User: The target is a DUF6575 domain-containing protein from a Dehalococcoidia bacterium, possibly just one domain of it: MMPVIHGKELPAPLWDDLTLDVVLEYYDGPRLLLQKSSSGQMYLAWWSHEDGPVERWIYLPVSRPRLEEILSGEVASLEALDRPESGHIYLVDIDTKSDSIIRTVRTESSAISDSFKPMPGARLRLPMPPEIDDARTEKPTGRSVPTVSTRPTRESTGRISAS

The starting minibinder is: SEREREIKFFERFAKFLIKMLARSVKRGIKKGKDPEELEELLEEFAEEMEELLEEYEETGDSELYMEIQLVYQEYQRKVQ

Backbone model:
């Protein structure tokens, strides 16, 4: 049973407007994604937890400068969620059997239990995906440098470790 | 074995990307794009994924995780 989250339930599913851009962390399944709306708004999506076939994801709208700060670890993940640029974060519950959105809630970090968010002080150390912009002449291949974490022992929480 | 586990992880990653492109295809069809064209792109992408999985099974080259995402990004742009 998923915990009830207090916030404003939205009529349009955020998920239907978004496309996957880059998988940033994946180990026993996708854990951190970069997604983009049709208008170009970028979102970082953290896997929060699951209960049976239902997965809960935390969505944070980000500007490109903010994305750089989070991926480099200049800003801690929880700090970014506690102080979103837009003033809001979103929770999305997905039924993985039907691949459909159950609910989308606009909310605040404080409405989410600490056990379902990144650990305090956890920082990412991921390269910025350069392919979002036009190809840079500085790279020999023009390939993006997405980081895929394959850590098979992170099975129960989905929290992002700072070690 | 560890090698078998690593191959299964790569295969699961590839299948996840196929699922994501399939969502983009379904969305495009819903918006009135040509279903035959978009479904052909999805089939081509799935074939590319099988080839990359085969290469990963032979080589174990971790750089293929980067290549698989580059291919995905290329097809996503075509569908979009």
């Amino acid at each position: 049973m998923m915990p009830v989250i207090h916030g404003k339930e939205l009529p349009a599913p955020l998920w239907d407007d978004l496309t996957l851009d880059v998988v940033l962390e994946y180990y026993d399944g996708p854990r951190l994604l970069l997604q983009k709306s049709s208008s170009g708004q970028m979102y970082l999506a953290w896997w929060s937890h699951e209960d049976g076939p239902v997965e809960r994801w935390i969505y944070l709208p980000v500007s490109r400068p903010r994305l750089e700060e989070i991926l480099s670890g200049e800003v801690a993940s929880l700090e970014a969620l506690d102080r979103p640029e837009s003033g809001h974060i979103y929770l999305v519950d997905i039924d993985t059997k039907s691949d459909s959105i159950i609910r989308t809630v606009r909310t605040e970090s404080s409405a989410i239990s600490d056990s379902f968010k990144p650990m305090p002080g956890a920082r990412l150390r991921l390269p910025m995906p350069p392919e979002i912009d036009d190809a840079r002449t500085e790279k020999p291949t023009g390939r993006s440098v997405p980081t895929v974490s394959t850590r098979p022992t992170r099975e129960s929480t989905g929290r992002i470790s700072a070690s | 074995s560890e090698r078998e586990r690593e191959i299964k992880f790569f295969e699961r990653f590839a299948k996840f990307l196929i699922k994501m492109l399939a969502r983009s295809v379904k969305r495009g069809i819903k918006k009135g794009k040509d279903p035959e064209e978009l479904e052909e792109l999805l089939e081509e992408f799935a074939e590319e994924m099988e080839e990359l999985l085969e290469e990963y099974e032979e080589t174990g080259d971790s750089e293929l995780y980067m290549e698989i995402q580059l291919v995905y990004q290329e097809y996503q742009r075509k569908v979009q």

How does it sit?

Advisor: It binds through helices 1 and 3 in the model. All structures and binding outcomes here are computed, not measured. On helix 1, F13, F16 and M20 cover a hydrophobic target patch including L20, V23, Y26 and L33, while K19 and R23 pair with target D99. On helix 3, Q69, Y72 and Q73 hydrogen-bond to the target's backbone, and Y65 and M66 rest against its V145 to T150 loop.

User: Is the Y65V mutant's predicted binding stronger or weaker?

Advisor: Far weaker. The helix 3 tyrosine lies against target V148 and T150. With the smaller, branched valine, no reliable pose emerges, so the cause remains open.

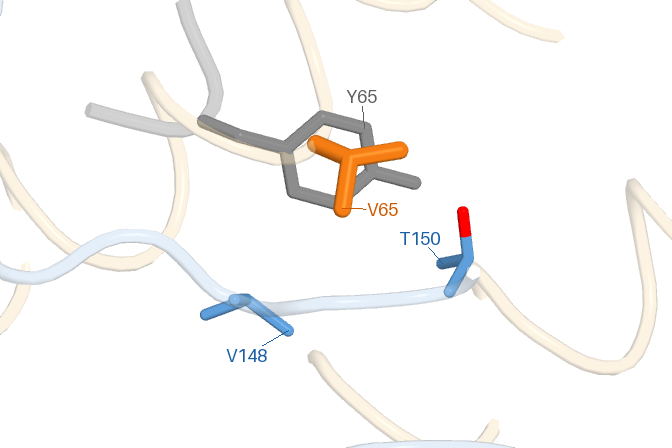
Y65V near target V148 and T150, with the old side chain gray, the new one orange and target residues blue. Throughout, dashed lines are the polar contacts of just the one model drawn; the text follows the consensus of the predictions, so the two can differ.

User: Does M66W strengthen predicted binding?

Advisor: No, it stays about the same. The larger side chain on helix 3 trades target V145 for P130, R143 and S144, and in the shifted pose binder R77 reaches target I132. The gains and loss may cancel.

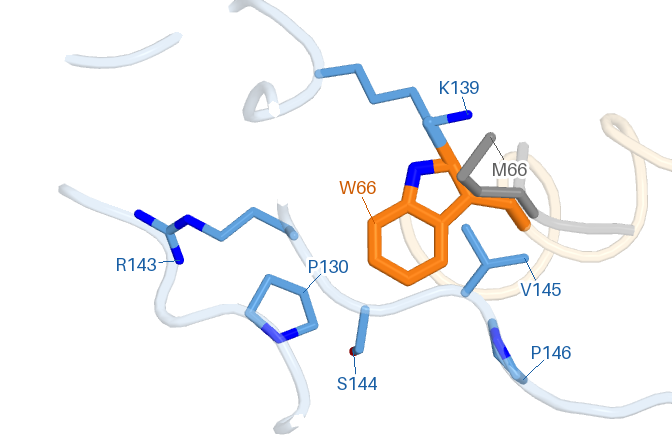
M66W with target P130, R143, S144 and V145.

User: Would you expect Q73R to improve, impair or maintain binding?

Advisor: It likely improves it. Glutamine on helix 3 hydrogen-bonds to the backbone of target D21. Arginine forms a salt bridge with D21, bonds to the P130 backbone and lies against I132. Its length and positive charge seem to suit this acidic site. Q73R becomes the running best.

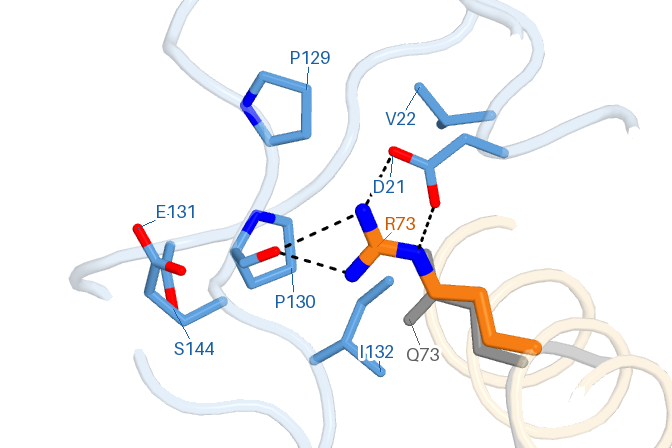
Q73R with target D21, P130 and I132.

User: Stronger or weaker in the prediction for R23K?

Advisor: Neither; about equal to the running best. Lysine on helix 1 gives up arginine's contact with target W15 but keeps the salt bridge to D99 as the pose adjusts.

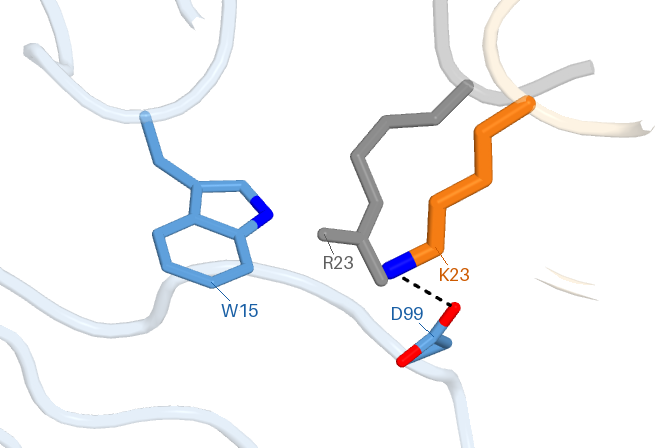
R23K with target W15 and D99.

User: Is S24D predicted to strengthen binding?

Advisor: No, it weakens it. Both serine and aspartate on helix 1 only graze target T19. The pose moves, and among other changes binder R27 stops leaning on target D16. An added negative charge may be unwelcome near this acidic stretch, though the direct contacts don't show why.

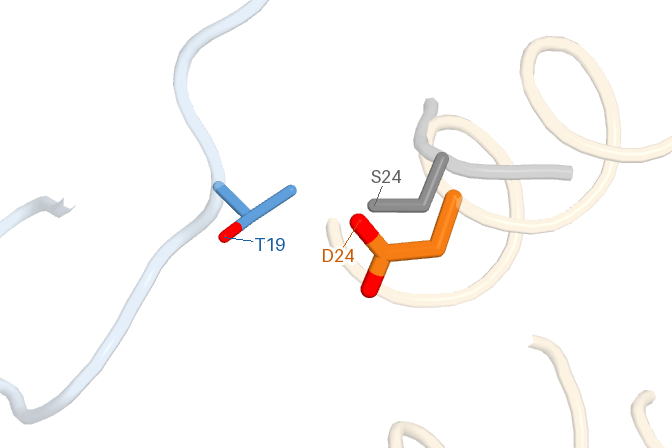
S24D beside target T19.

User: What is your estimate for F16W+E67K?

Advisor: It likely impairs binding greatly. Tryptophan on helix 1 keeps target V23, P30 and L33, and exchanges Y26 for L20. Position 67 on helix 3 has no lasting contact either way. The larger ring may fit poorly, but its effect cannot be separated from the charge reversal.

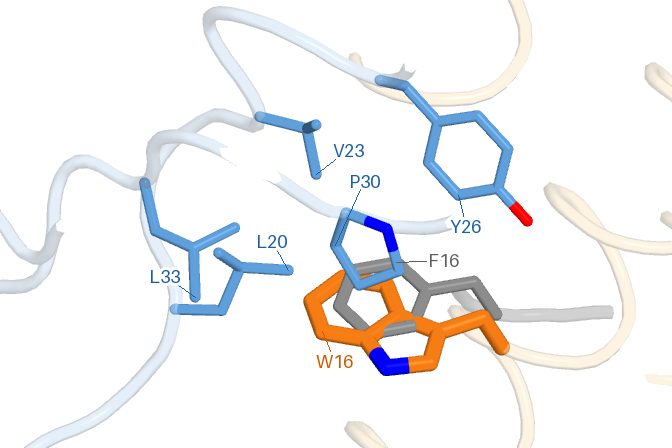
F16W with target L20, V23, Y26, P30 and L33.

User: Which word fits R23T's predicted binding, stronger or weaker?

Advisor: Neither; it is about equal. Short, neutral threonine loses both target W15 and the D99 salt bridge, and the pose shifts. Those contacts therefore appear dispensable.

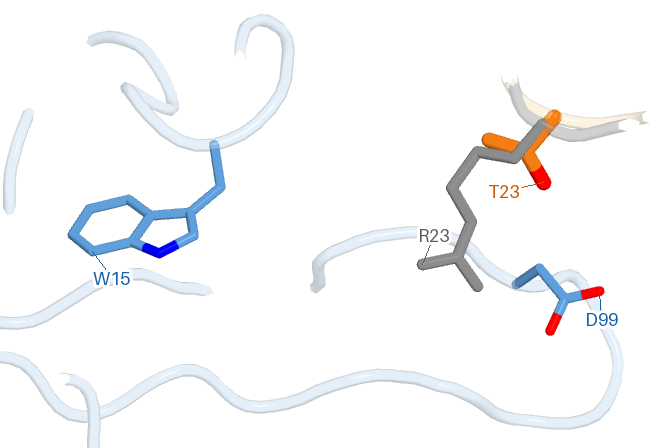
R23T with target W15 and D99.

User: Does R12M+M20V strengthen binding in the model?

Advisor: No, it stays about the same. On helix 1, methionine 12 keeps the backbone hydrogen bond to target Y26 but loses arginine's packing there and its salt bridge to D28. Valine 20 still meets target L20. The pair seems tolerable because the backbone bond and hydrophobic contact survive.

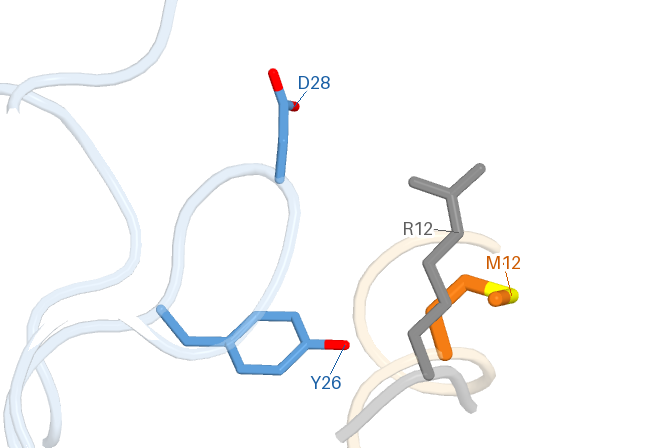
R12M with target Y26 and D28.

User: Should F9E improve, impair or maintain binding?

Advisor: It likely improves it. Phenylalanine on helix 1 rests on target R151 and P152. Glutamate instead lies along Y26 and hydrogen-bonds to the D28 backbone. The pose shifts, with binder F13 gaining a backbone bond to target Y26 while F16 leaves that residue. Polar anchoring to this loop may be worth more than the old ring contact. The running best is now F9E+Q73R.

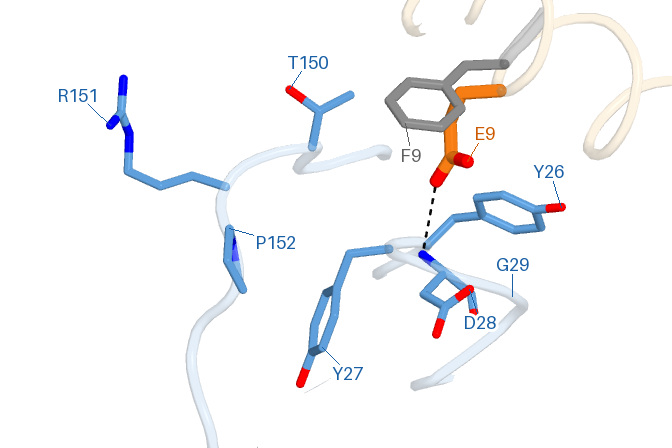
F9E with target Y26, D28, R151 and P152.

User: Is E6D predicted to be stronger or weaker?

Advisor: Neither. The pose moves, but this helix 1 replacement keeps the charge, and neither side chain holds on to the target.

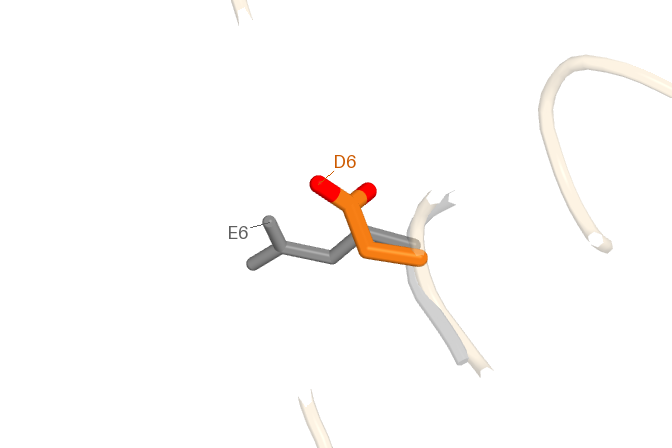
E6D, with the old binder overlaid on the new pose and no target residue near enough to draw.

User: With F9E present, does R23K strengthen predicted binding?

Advisor: No, it stays about the same. Lysine again keeps target D99 and loses W15. Binder E9 and R27 lose bonds to the backbone of target D28 and W15, respectively, at no evident cost.

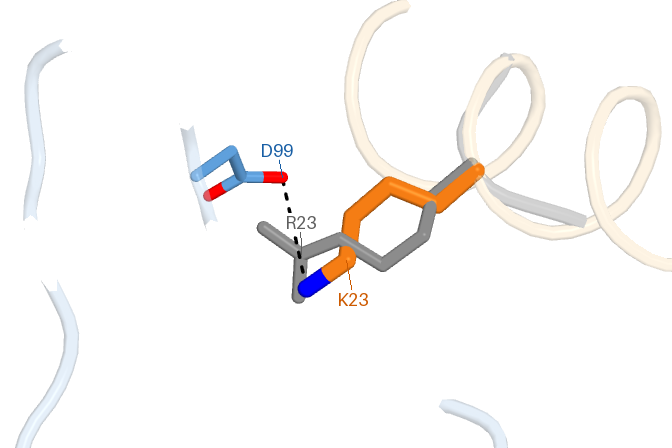
R23K near target D99, with the old binder overlaid on the new pose.

User: How would you estimate F16W+Y65F?

Advisor: It likely impairs binding. Tryptophan adds target L20 to the existing contacts, while position 65 goes from brushing V148 to brushing T150. The pose shifts, and binder R27 and Y72 lose bonds to the backbone of target W15 and L20. Both mutants containing F16W fare worse, which casts suspicion on its bulk without isolating it.

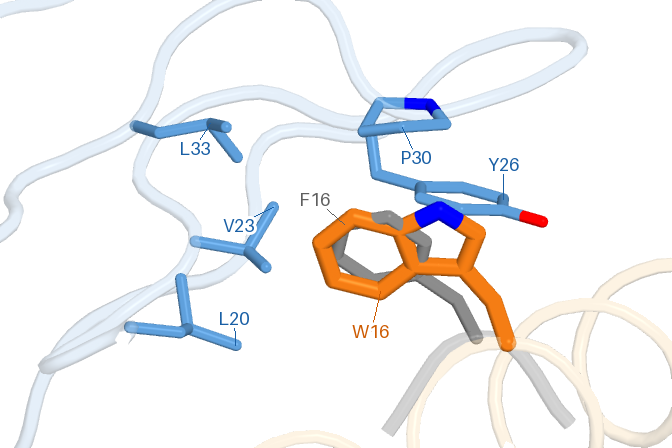
F16W with target L20, V23, Y26, P30 and L33.

User: Stronger or weaker predicted binding for L70I+Q76L?

Advisor: Stronger. On helix 3, isoleucine 70 reaches target V145, which leucine did not steadily touch, and leucine 76 keeps glutamine's contact with T19. In the adjusted pose, binder M66, R73 and R77 gain target T147, P146 and I132, respectively. Broader nonpolar packing may explain the gain, though neither replacement can take the credit alone. Both join the running best.

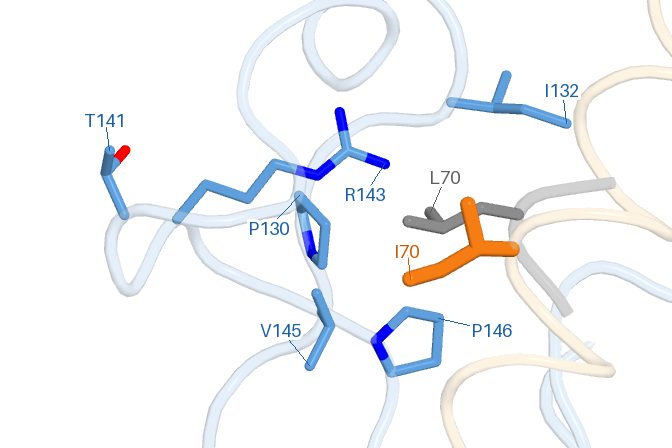
L70I with target P130, I132, V145 and P146.

User: Does Y65D strengthen predicted binding?

Advisor: No, it stays about the same. Aspartate lets go of target V148 and T150, and binder M66 and I70 also leave that loop, while binder R12 gains a bond to the target's D28 backbone. Tyrosine is evidently not essential in this design, and the contacts don't explain why valine fares so differently in the starting one.

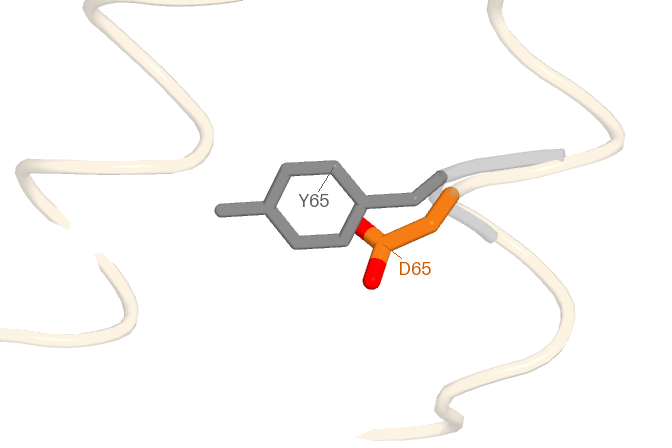
Y65D, with the old binder overlaid on the new pose and no target residue within drawing range.

User: Is F13W expected to improve, impair or maintain binding?

Advisor: It likely impairs it greatly. Tryptophan on helix 1 still covers target V23 and Y26 and adds V148, but the backbone bond to Y26 disappears. Binder Y65 and M66 lose target V148 and V145. The bigger ring may crowd a site that phenylalanine already fills.

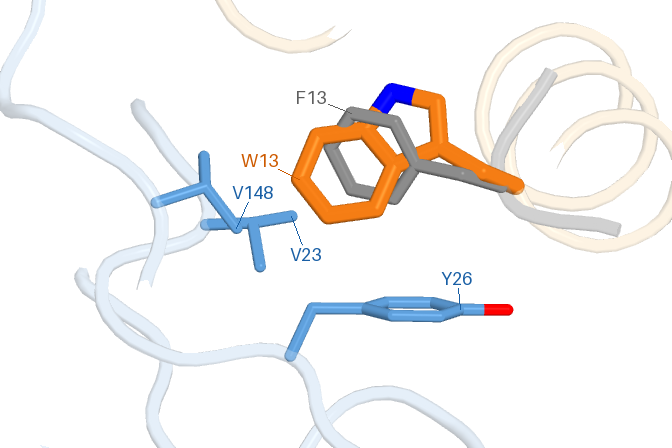
F13W with target V23, Y26 and V148.

User: Does R73V come out stronger or weaker in the prediction?

Advisor: Weaker. Valine keeps target I132 but loses the D21 salt bridge, the bonds to the D21 and P130 backbones, and the P146 contact. Binder M66 and R77 lose contacts too. As with glutamine, the missing reach and charge probably matter.

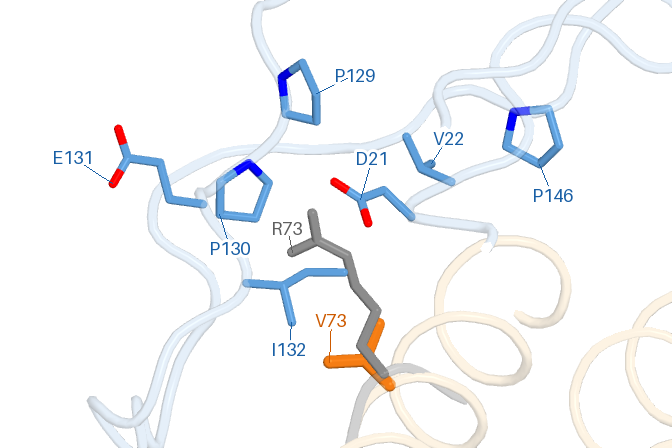
R73V with target D21, P130, I132 and P146.

User: Which design is best overall?

Advisor: F9E+L70I+Q73R+Q76L, which has a confidently modelled interface and is predicted to bind far better than the start: SEREREIKEFERFAKFLIKMLARSVKRGIKKGKDPEELEELLEEFAEEMEELLEEYEETGDSELYMEIQIVYREYLRKVQ

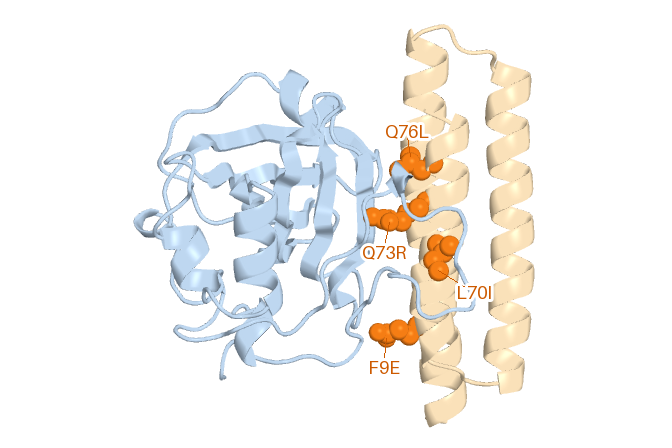
The final complex, with the target pale blue, the binder pale orange and side chains that differ from the start as orange spheres.

User: What does this target want from a binder?

Advisor: The predictions favor phenylalanines at binder positions 13 and 16 over the target's hydrophobic patch around V23, flanked by polar anchors: glutamate at 9 for the target's D28 backbone, and arginine at 73 for its D21 and P130. They also favor I70 and L76 together, against target V145 and T19. Binder R27, Q69 and Y72 supply hydrogen bonds to the target's backbone, though no replacement tests them.

Binder positions 6, 23 and 66 tolerate the changes tried, as do 12 and 20 as a pair, while 65 gives mixed results. The predictions argue against tryptophan at 13 and probably at 16, aspartate at 24, valine at 73 and, at least in the starting design, valine at 65.